Biochemist: The target is a lipocalin-like domain-containing protein from Flavobacterium: MKKTLLLLLFFAAQNNFCNAQQSIKKGEIEVTEKNVSKKWVLEDIINPEKTKEEIAELKDMLSYVWLKFNEDKTYSKDFIIVIDGTWTLDKDKKTINTTDKKGKDTWTIHSLTKDRITLSLNDSKQKVVLKAG

The starting binder is a nanobody, numbered sequentially along its chain: QVQLQESGGGLVQPGGSLRLSCAASGDIFGILNMGWYRQAPGHQRELVAVKRSGGRTEYTESVKGRFTISRDNARKMVYLQMNSLKPEDTAVYYCNAKVILPGADIFDPDEYWGQGTQVTVSS

Backbone model:
Amino acid sequence: MKKTLLLLLFFAAQNNFCNAQQSIKKGEIEVTEKNVSKKWVLEDIINPEKTKEEIAELKDMLSYVWLKFNEDKTYSKDFIIVIDGTWTLDKDKKTINTTDKKGKDTWTIHSLTKDRITLSLNDSKQKVVLKAG
Amino acid sequence: QVQLQESGGGLVQPGGSLRLSCAASGDIFGILNMGWYRQAPGHQRELVAVKRSGGRTEYTESVKGRFTISRDNARKMVYLQMNSLKPEDTAVYYCNAKVILPGADIFDPDEYWGQGTQVTVSS
């Protein structure tokens, strides 16, 4: 009686733990300079403080935006004009630092898959999703 | 300081033409949208025309075929050619731009308005 009930609770706890880990980590790859070194084209903007209509307008205005990180530590972006600079990946494997004529920026990596990267710029609560292009 | 300066408004007879100009000045990294809104007495401000940096253009229905928006990105100018003007086009016309300032978040543009220029189409 006690052993049977304990076994059921143990299985339930393990199943919940496994399901949570699967939903969090599906498709993600290691954050390395090589895996970040791609052209990334803006796909989506995530900001819970904006309405769907505000997000749609912003995505439309920024539909041409891309970032490109190169293995030689150069980078470029198209934000109205093409801008070139340099980048580094911090030792924490979560932070990209960029330097260009606009200044210095910090990008936080929230997710990386083969096809997509999710970033936030500096202290912004807004996240941007970019697709490998 | 970013400023938008309109010019080209005035008094015109029905069927006439006017060309509005708007210049953006100040320390601007880039301009996403530039366009025109108008407000007649007793009405809400309404979109007239907008031109995006990528070239896409939008007009309100009542001006299609009569008005043409154009943009000079190098000079930070937007123009509105207004043909076949009607008394219903009488309003204050406002230039609007969505811009990125130097050092600003590239995904959170700022919005600016001009002071307005009067267009009067006398009946």

Where does it sit?

Structural biologist: Its CDR loops cover a hydrophobic surface including target Leu58, Met61, Leu62, Phe79 and Trp107, with acidic Glu57 and Asp60 alongside. Every structure and outcome here is a model's prediction, not a measurement. Each trial is compared with the parent sequence, the best design so far.

Biochemist: Trial 1 pairs F29W in CDR1 with A104G in CDR3. Phe29 rests against target Lys102, and Ala104 has no steady contact. What happens?

Structural biologist: The prediction is about level, so the parent sequence stays. Trp29 also reaches target Phe79 and Ile83, while Gly104 grazes Lys102. The wider contact brings no net benefit in this pairing.

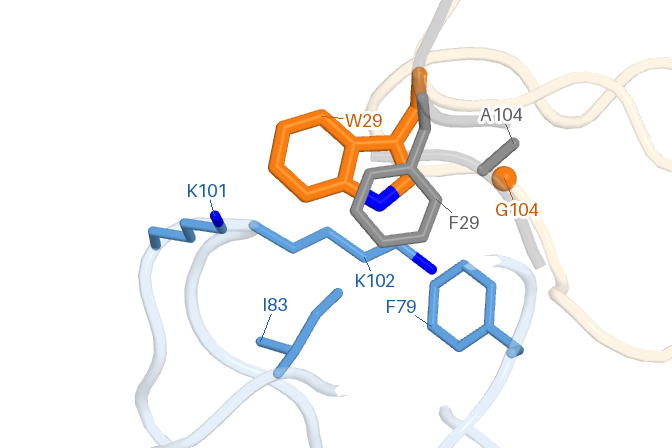
F29W and A104G near target Phe79, Ile83 and Lys102, with old side chains gray, new ones orange and target residues blue. Here and below, any dashes link polar atoms that lie close in one sampled model; some don't hold up in repeat predictions, and the text doesn't count them.

Biochemist: Trial 2 combines R52P in CDR2 and I100V in CDR3. Arg52 forms a salt bridge with target Asp60, and Ile100 brushes target Ile80.

Structural biologist: It falls far behind in the prediction, and the model cannot place the binder reliably. Proline removes a positive charge and restricts the backbone, either of which could hurt, but the valine may contribute too.

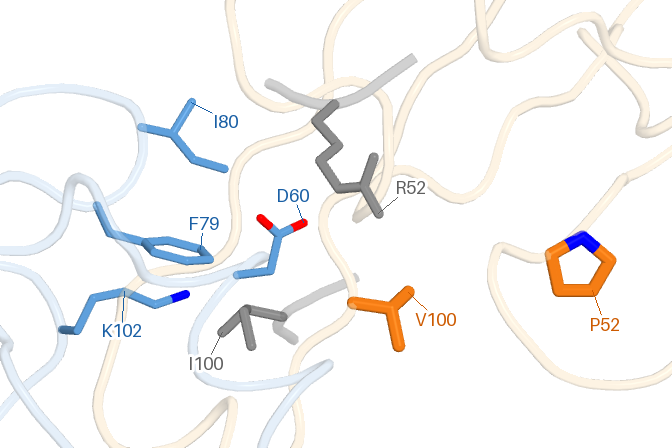
R52P and I100V with target Asp60, Phe79 and Ile80.

Biochemist: Trial 3 takes F29W with P102S in CDR3. Phe29 again starts against target Lys102, and Pro102 has no lasting contact.

Structural biologist: This one comes out ahead, and both mutations enter the parent sequence. Trp29 lies against target Phe79, Ile80 and Lys102, with a backbone hydrogen bond to that lysine. Ser102 makes no steady contact, but binder Ile106 gains target Leu121. Losing proline may let CDR3 settle differently, though neither mutation is tested alone.

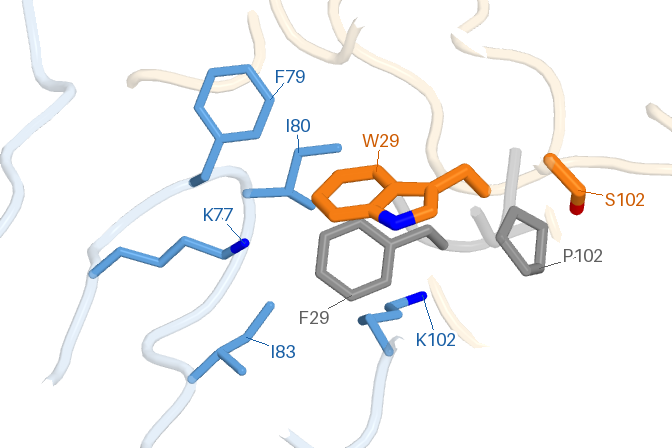
F29W and P102S with target Phe79, Ile80 and Lys102.

Biochemist: Trial 4 makes F107W and P109F in CDR3. Phe107 nestles among target Leu62, Phe79, Trp107 and Val128, and Pro109 touches Leu58 and Met61.

Structural biologist: Predicted binding is much weaker. The new tryptophan adds target Leu42 and Val65, and Phe109 keeps proline's partners, but binder Leu32 loses target Leu62. Two larger rings may crowd the site; touching more residues need not mean fitting better.

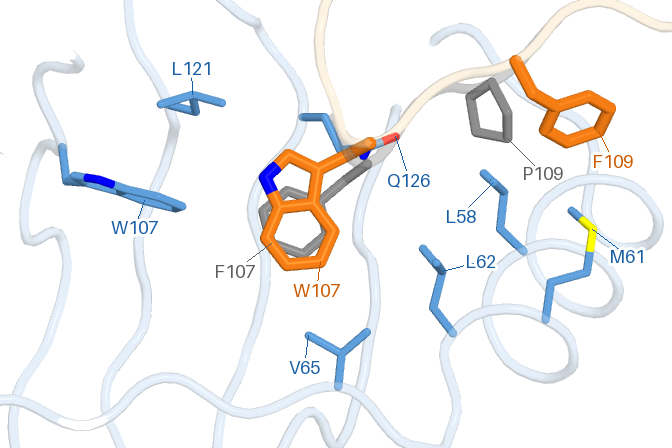
F107W and P109F with target Leu58, Met61, Leu62 and Trp107.

Biochemist: Trial 5 is P109V alone, replacing the proline against target Leu58 and Met61.

Structural biologist: It scores below the parent sequence. Valine touches the same pair, while binder Asp105 loses contact with target Ser124. The local contacts don't explain the drop.

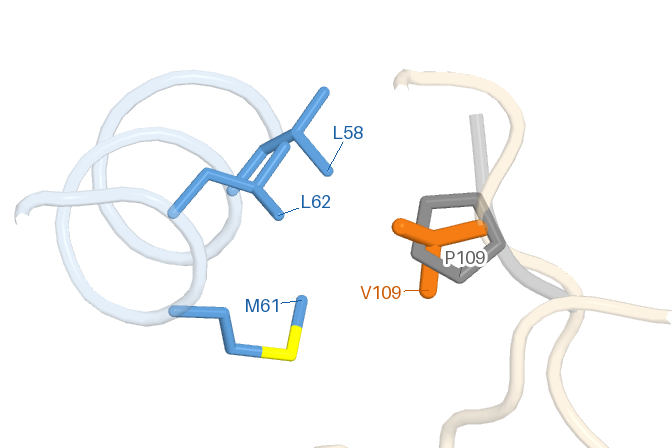
P109V with target Leu58, Met61 and Leu62.

Biochemist: Trial 6 joins N33S in CDR1 with I106A in CDR3. Asn33 leans on target Met61, and Ile106 on Phe79 and Leu121.

Structural biologist: That is a predicted loss. Ser33 only skims target Ile80, and Ala106 skims Ser124 and Gln126. Both shorter side chains give up packing, so either could be responsible.

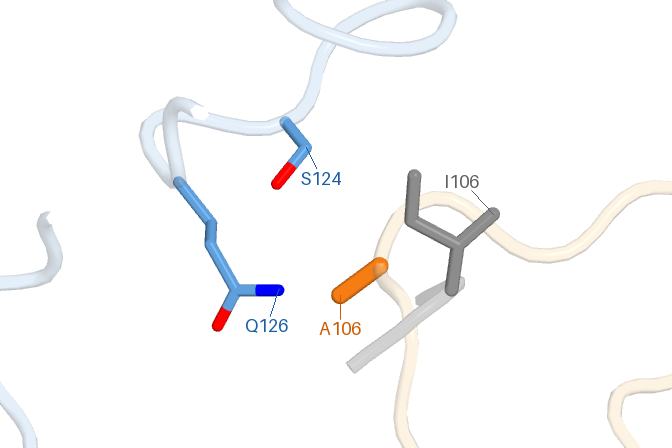
I106A near target Ser124 and Gln126, with the old binder laid onto the new pose.

Biochemist: Trial 7 is W29F with P109D. Trp29 contacts target Phe79, Ile80 and Lys102, and Pro109 contacts Leu58 and Met61.

Structural biologist: It scores far lower, with no dependable pose. Aspartate would put a charge against greasy side chains, which is usually costly, and the smaller ring at 29 may add to the loss.

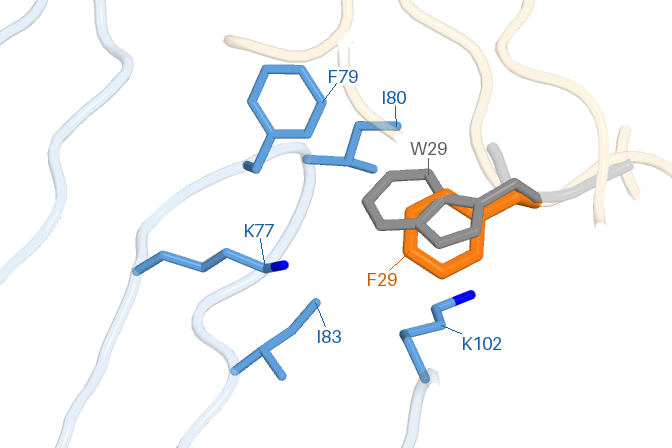
W29F near target Phe79, Ile80 and Lys102, with the variant laid onto the earlier design's pose.

Biochemist: Trial 8 is I106V. The isoleucine touches target Phe79 and Leu121.

Structural biologist: Predicted binding is weaker. Valine keeps Phe79 but loses Leu121, suggesting that even one carbon's worth of reach matters here.

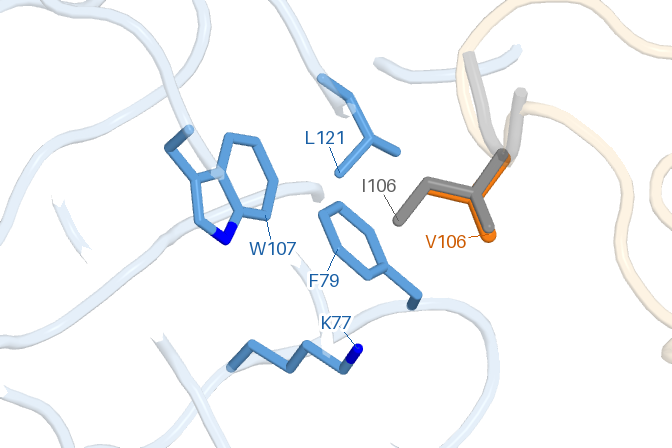
I106V with target Phe79, Trp107 and Leu121.

Biochemist: Trial 9 combines S53N in CDR2 with P109V. Ser53 hydrogen-bonds to target Tyr64, and Pro109 sits on Leu58 and Met61.

Structural biologist: The pair gives a predicted gain, and both are kept. Val109 adds target Leu62, while Asn53 only grazes Met61 and Tyr64. Binder Trp29 gains target Ile81 and trades its hydrogen bond to Lys102 for one to the Phe79 backbone. Since P109V alone falls behind on the same parent sequence, Asn53 seems to make the difference, by itself or together with valine, perhaps by shifting the pose.

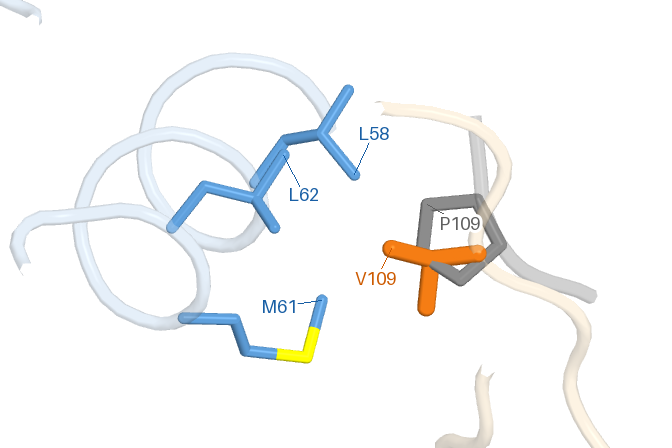
P109V beside target Leu58, Met61 and Leu62.

Biochemist: Trial 10 brings G30Y in CDR1 and I106R. Gly30 brushes target Ile80, and Ile106 now rests on Val65 and Phe79.

Structural biologist: The prediction puts it far behind. Tyr30 lies against target Ile80, while binder Trp29 loses Ile80, Ile81 and its hydrogen bond to Phe79. Arg106 forms a salt bridge with target Asp105 but sits near the positive Lys77. Displacement of the tryptophan and charge repulsion are both plausible causes.

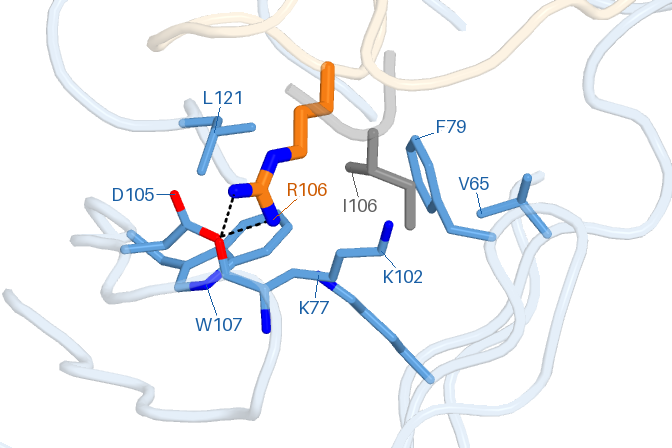
I106R with target Lys77, Phe79 and Asp105.

Biochemist: Trial 11 makes K98Y and G103D in CDR3. Lys98 pairs with target Glu57 and touches Met61, while Gly103 has only a glancing contact with target Lys102.

Structural biologist: A large predicted loss follows. Tyr98 keeps Met61 but replaces the salt bridge with a hydrogen bond to Glu57, and Asp103 still only grazes Lys102. Losing the charge pair may matter, as may losing glycine's flexibility.

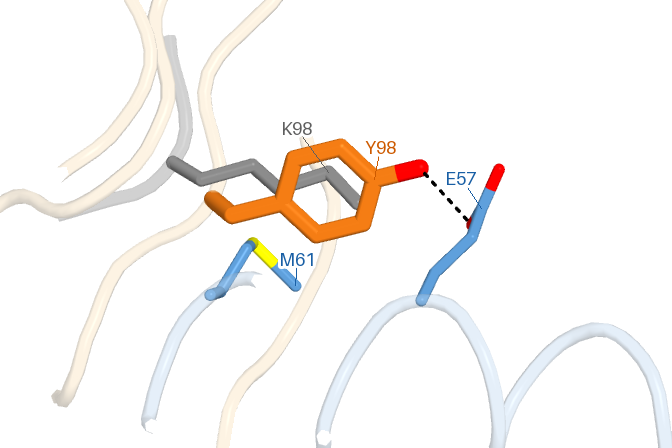
K98Y with target Glu57 and Met61.

Biochemist: Trial 12 is I100Q, where the isoleucine now contacts target Phe79.

Structural biologist: Predicted binding is stronger, and Gln100 joins the parent sequence. It retains Phe79 and hydrogen-bonds to target Tyr64. Binder Asn53 gains a hydrogen bond to the target Met61 backbone, and binder Ser102 a backbone one to target Lys102. Glutamine probably suits this spot because its carbon stem can pack while its amide reaches a polar partner.

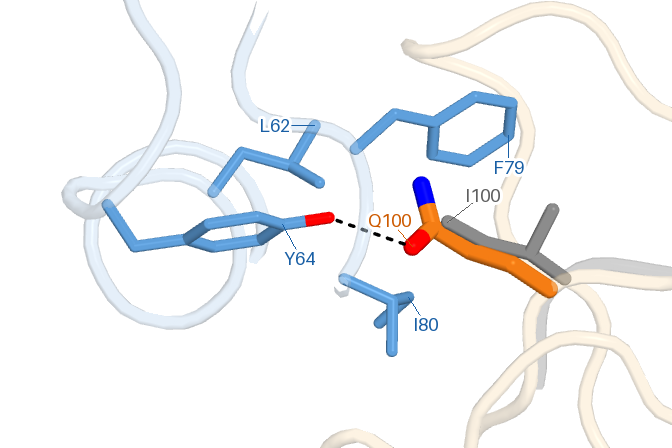
I100Q with target Tyr64, Phe79 and Ile80.

Biochemist: Trial 13 is D105P in CDR3. Binder Asp105 touches target Leu121 and hydrogen-bonds to Asn122, and it lies near the target's own Asp105.

Structural biologist: It scores far below the parent sequence, and no reliable pose emerges. Proline removes the like-charge pairing, but it cannot make that side-chain hydrogen bond and may distort the loop just before binder Ile106 and Phe107.

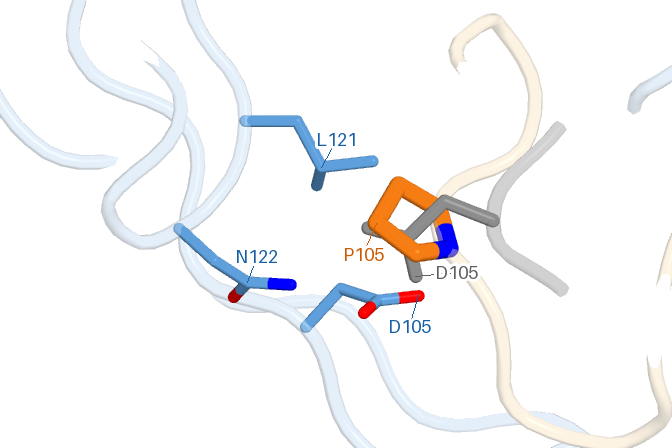
D105P with target Asp105, Leu121 and Asn122.

Biochemist: Trial 14 is I106A alone. Ile106 currently contacts target Val65, Lys77 and Phe79.

Structural biologist: It comes out far behind. Alanine scarcely reaches target Phe79 and Leu121, and binder Trp29 loses Phe79 and Ile80. The isoleucine's bulk appears to support packing beyond its own position.

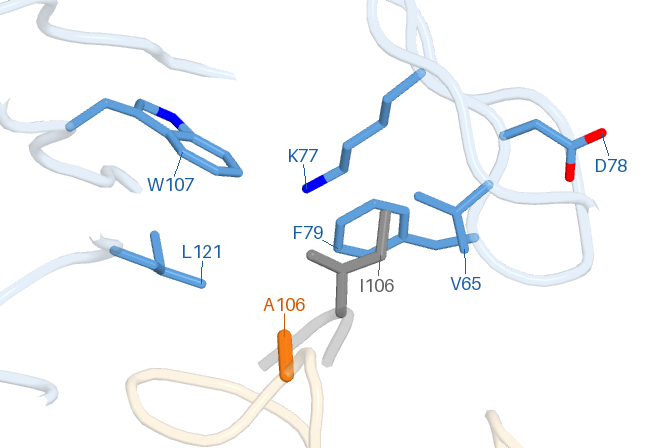
I106A with target Val65, Lys77 and Phe79.

Biochemist: Trial 15 pairs I106L with F107I. Ile106 has those same three partners, and Phe107 sits among target Leu42, Leu62, Val65, Trp107, Leu121 and Val128.

Structural biologist: Predicted binding is far weaker, without a trustworthy pose. Both side chains remain hydrophobic, so shape probably matters, whether the branching at 106, the flat ring at 107, or both.

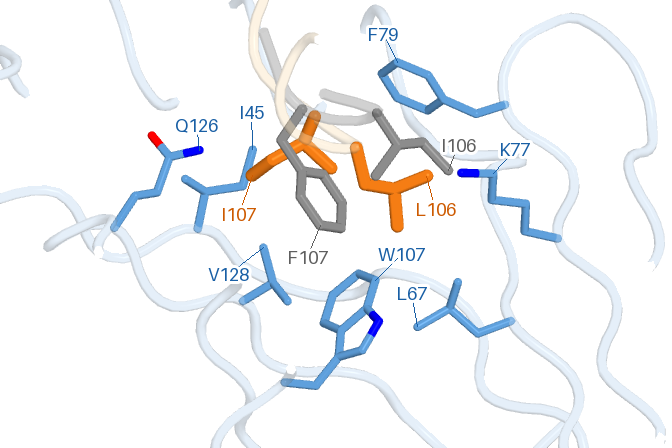
I106L and F107I with target Phe79, Trp107 and Val128.

Biochemist: Which design is best overall?

Structural biologist: The one from trial 12, carrying F29W, S53N, I100Q, P102S and P109V. It scores far above the start, with a confidently modelled interface: QVQLQESGGGLVQPGGSLRLSCAASGDIWGILNMGWYRQAPGHQRELVAVKRNGGRTEYTESVKGRFTISRDNARKMVYLQMNSLKPEDTAVYYCNAKVQLSGADIFDVDEYWGQGTQVTVSS

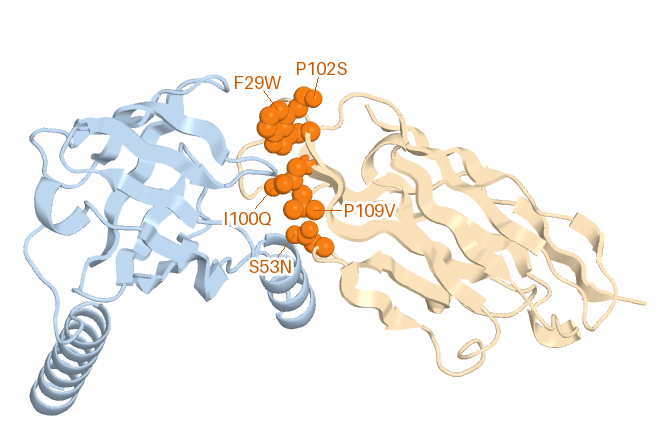
The final complex, with the target pale blue, the binder pale orange and side chains that differ from the start as orange spheres.

Biochemist: So what does this target want from a binder?

Structural biologist: The predictions favor a closely fitted hydrophobic core. Binder Phe107 occupies the pocket around target Leu62 and Trp107, Ile106 lies against target Phe79, and Trp29 covers the target's Phe79 loop. A compact nonpolar residue at binder 109 meets the helix bearing target Leu58 and Met61, with valine favored only alongside Asn53.

Around that core, the best design keeps positive side chains facing the target's acids: binder Arg52 and Arg56 at Asp60, and Lys98 at Glu57. Binder Gln100, Asn53 and Asp105 supply hydrogen bonds to target Tyr64, the Met61 backbone and Asn122, respectively.

The clearest things to avoid are shrinking Ile106 and putting proline at binder 105. With less certainty, because these mutations come in pairs, the predictions also disfavor removing the salt bridges, replacing Phe107, adding bulk at 30 or 109, and placing charge at 106 or 109.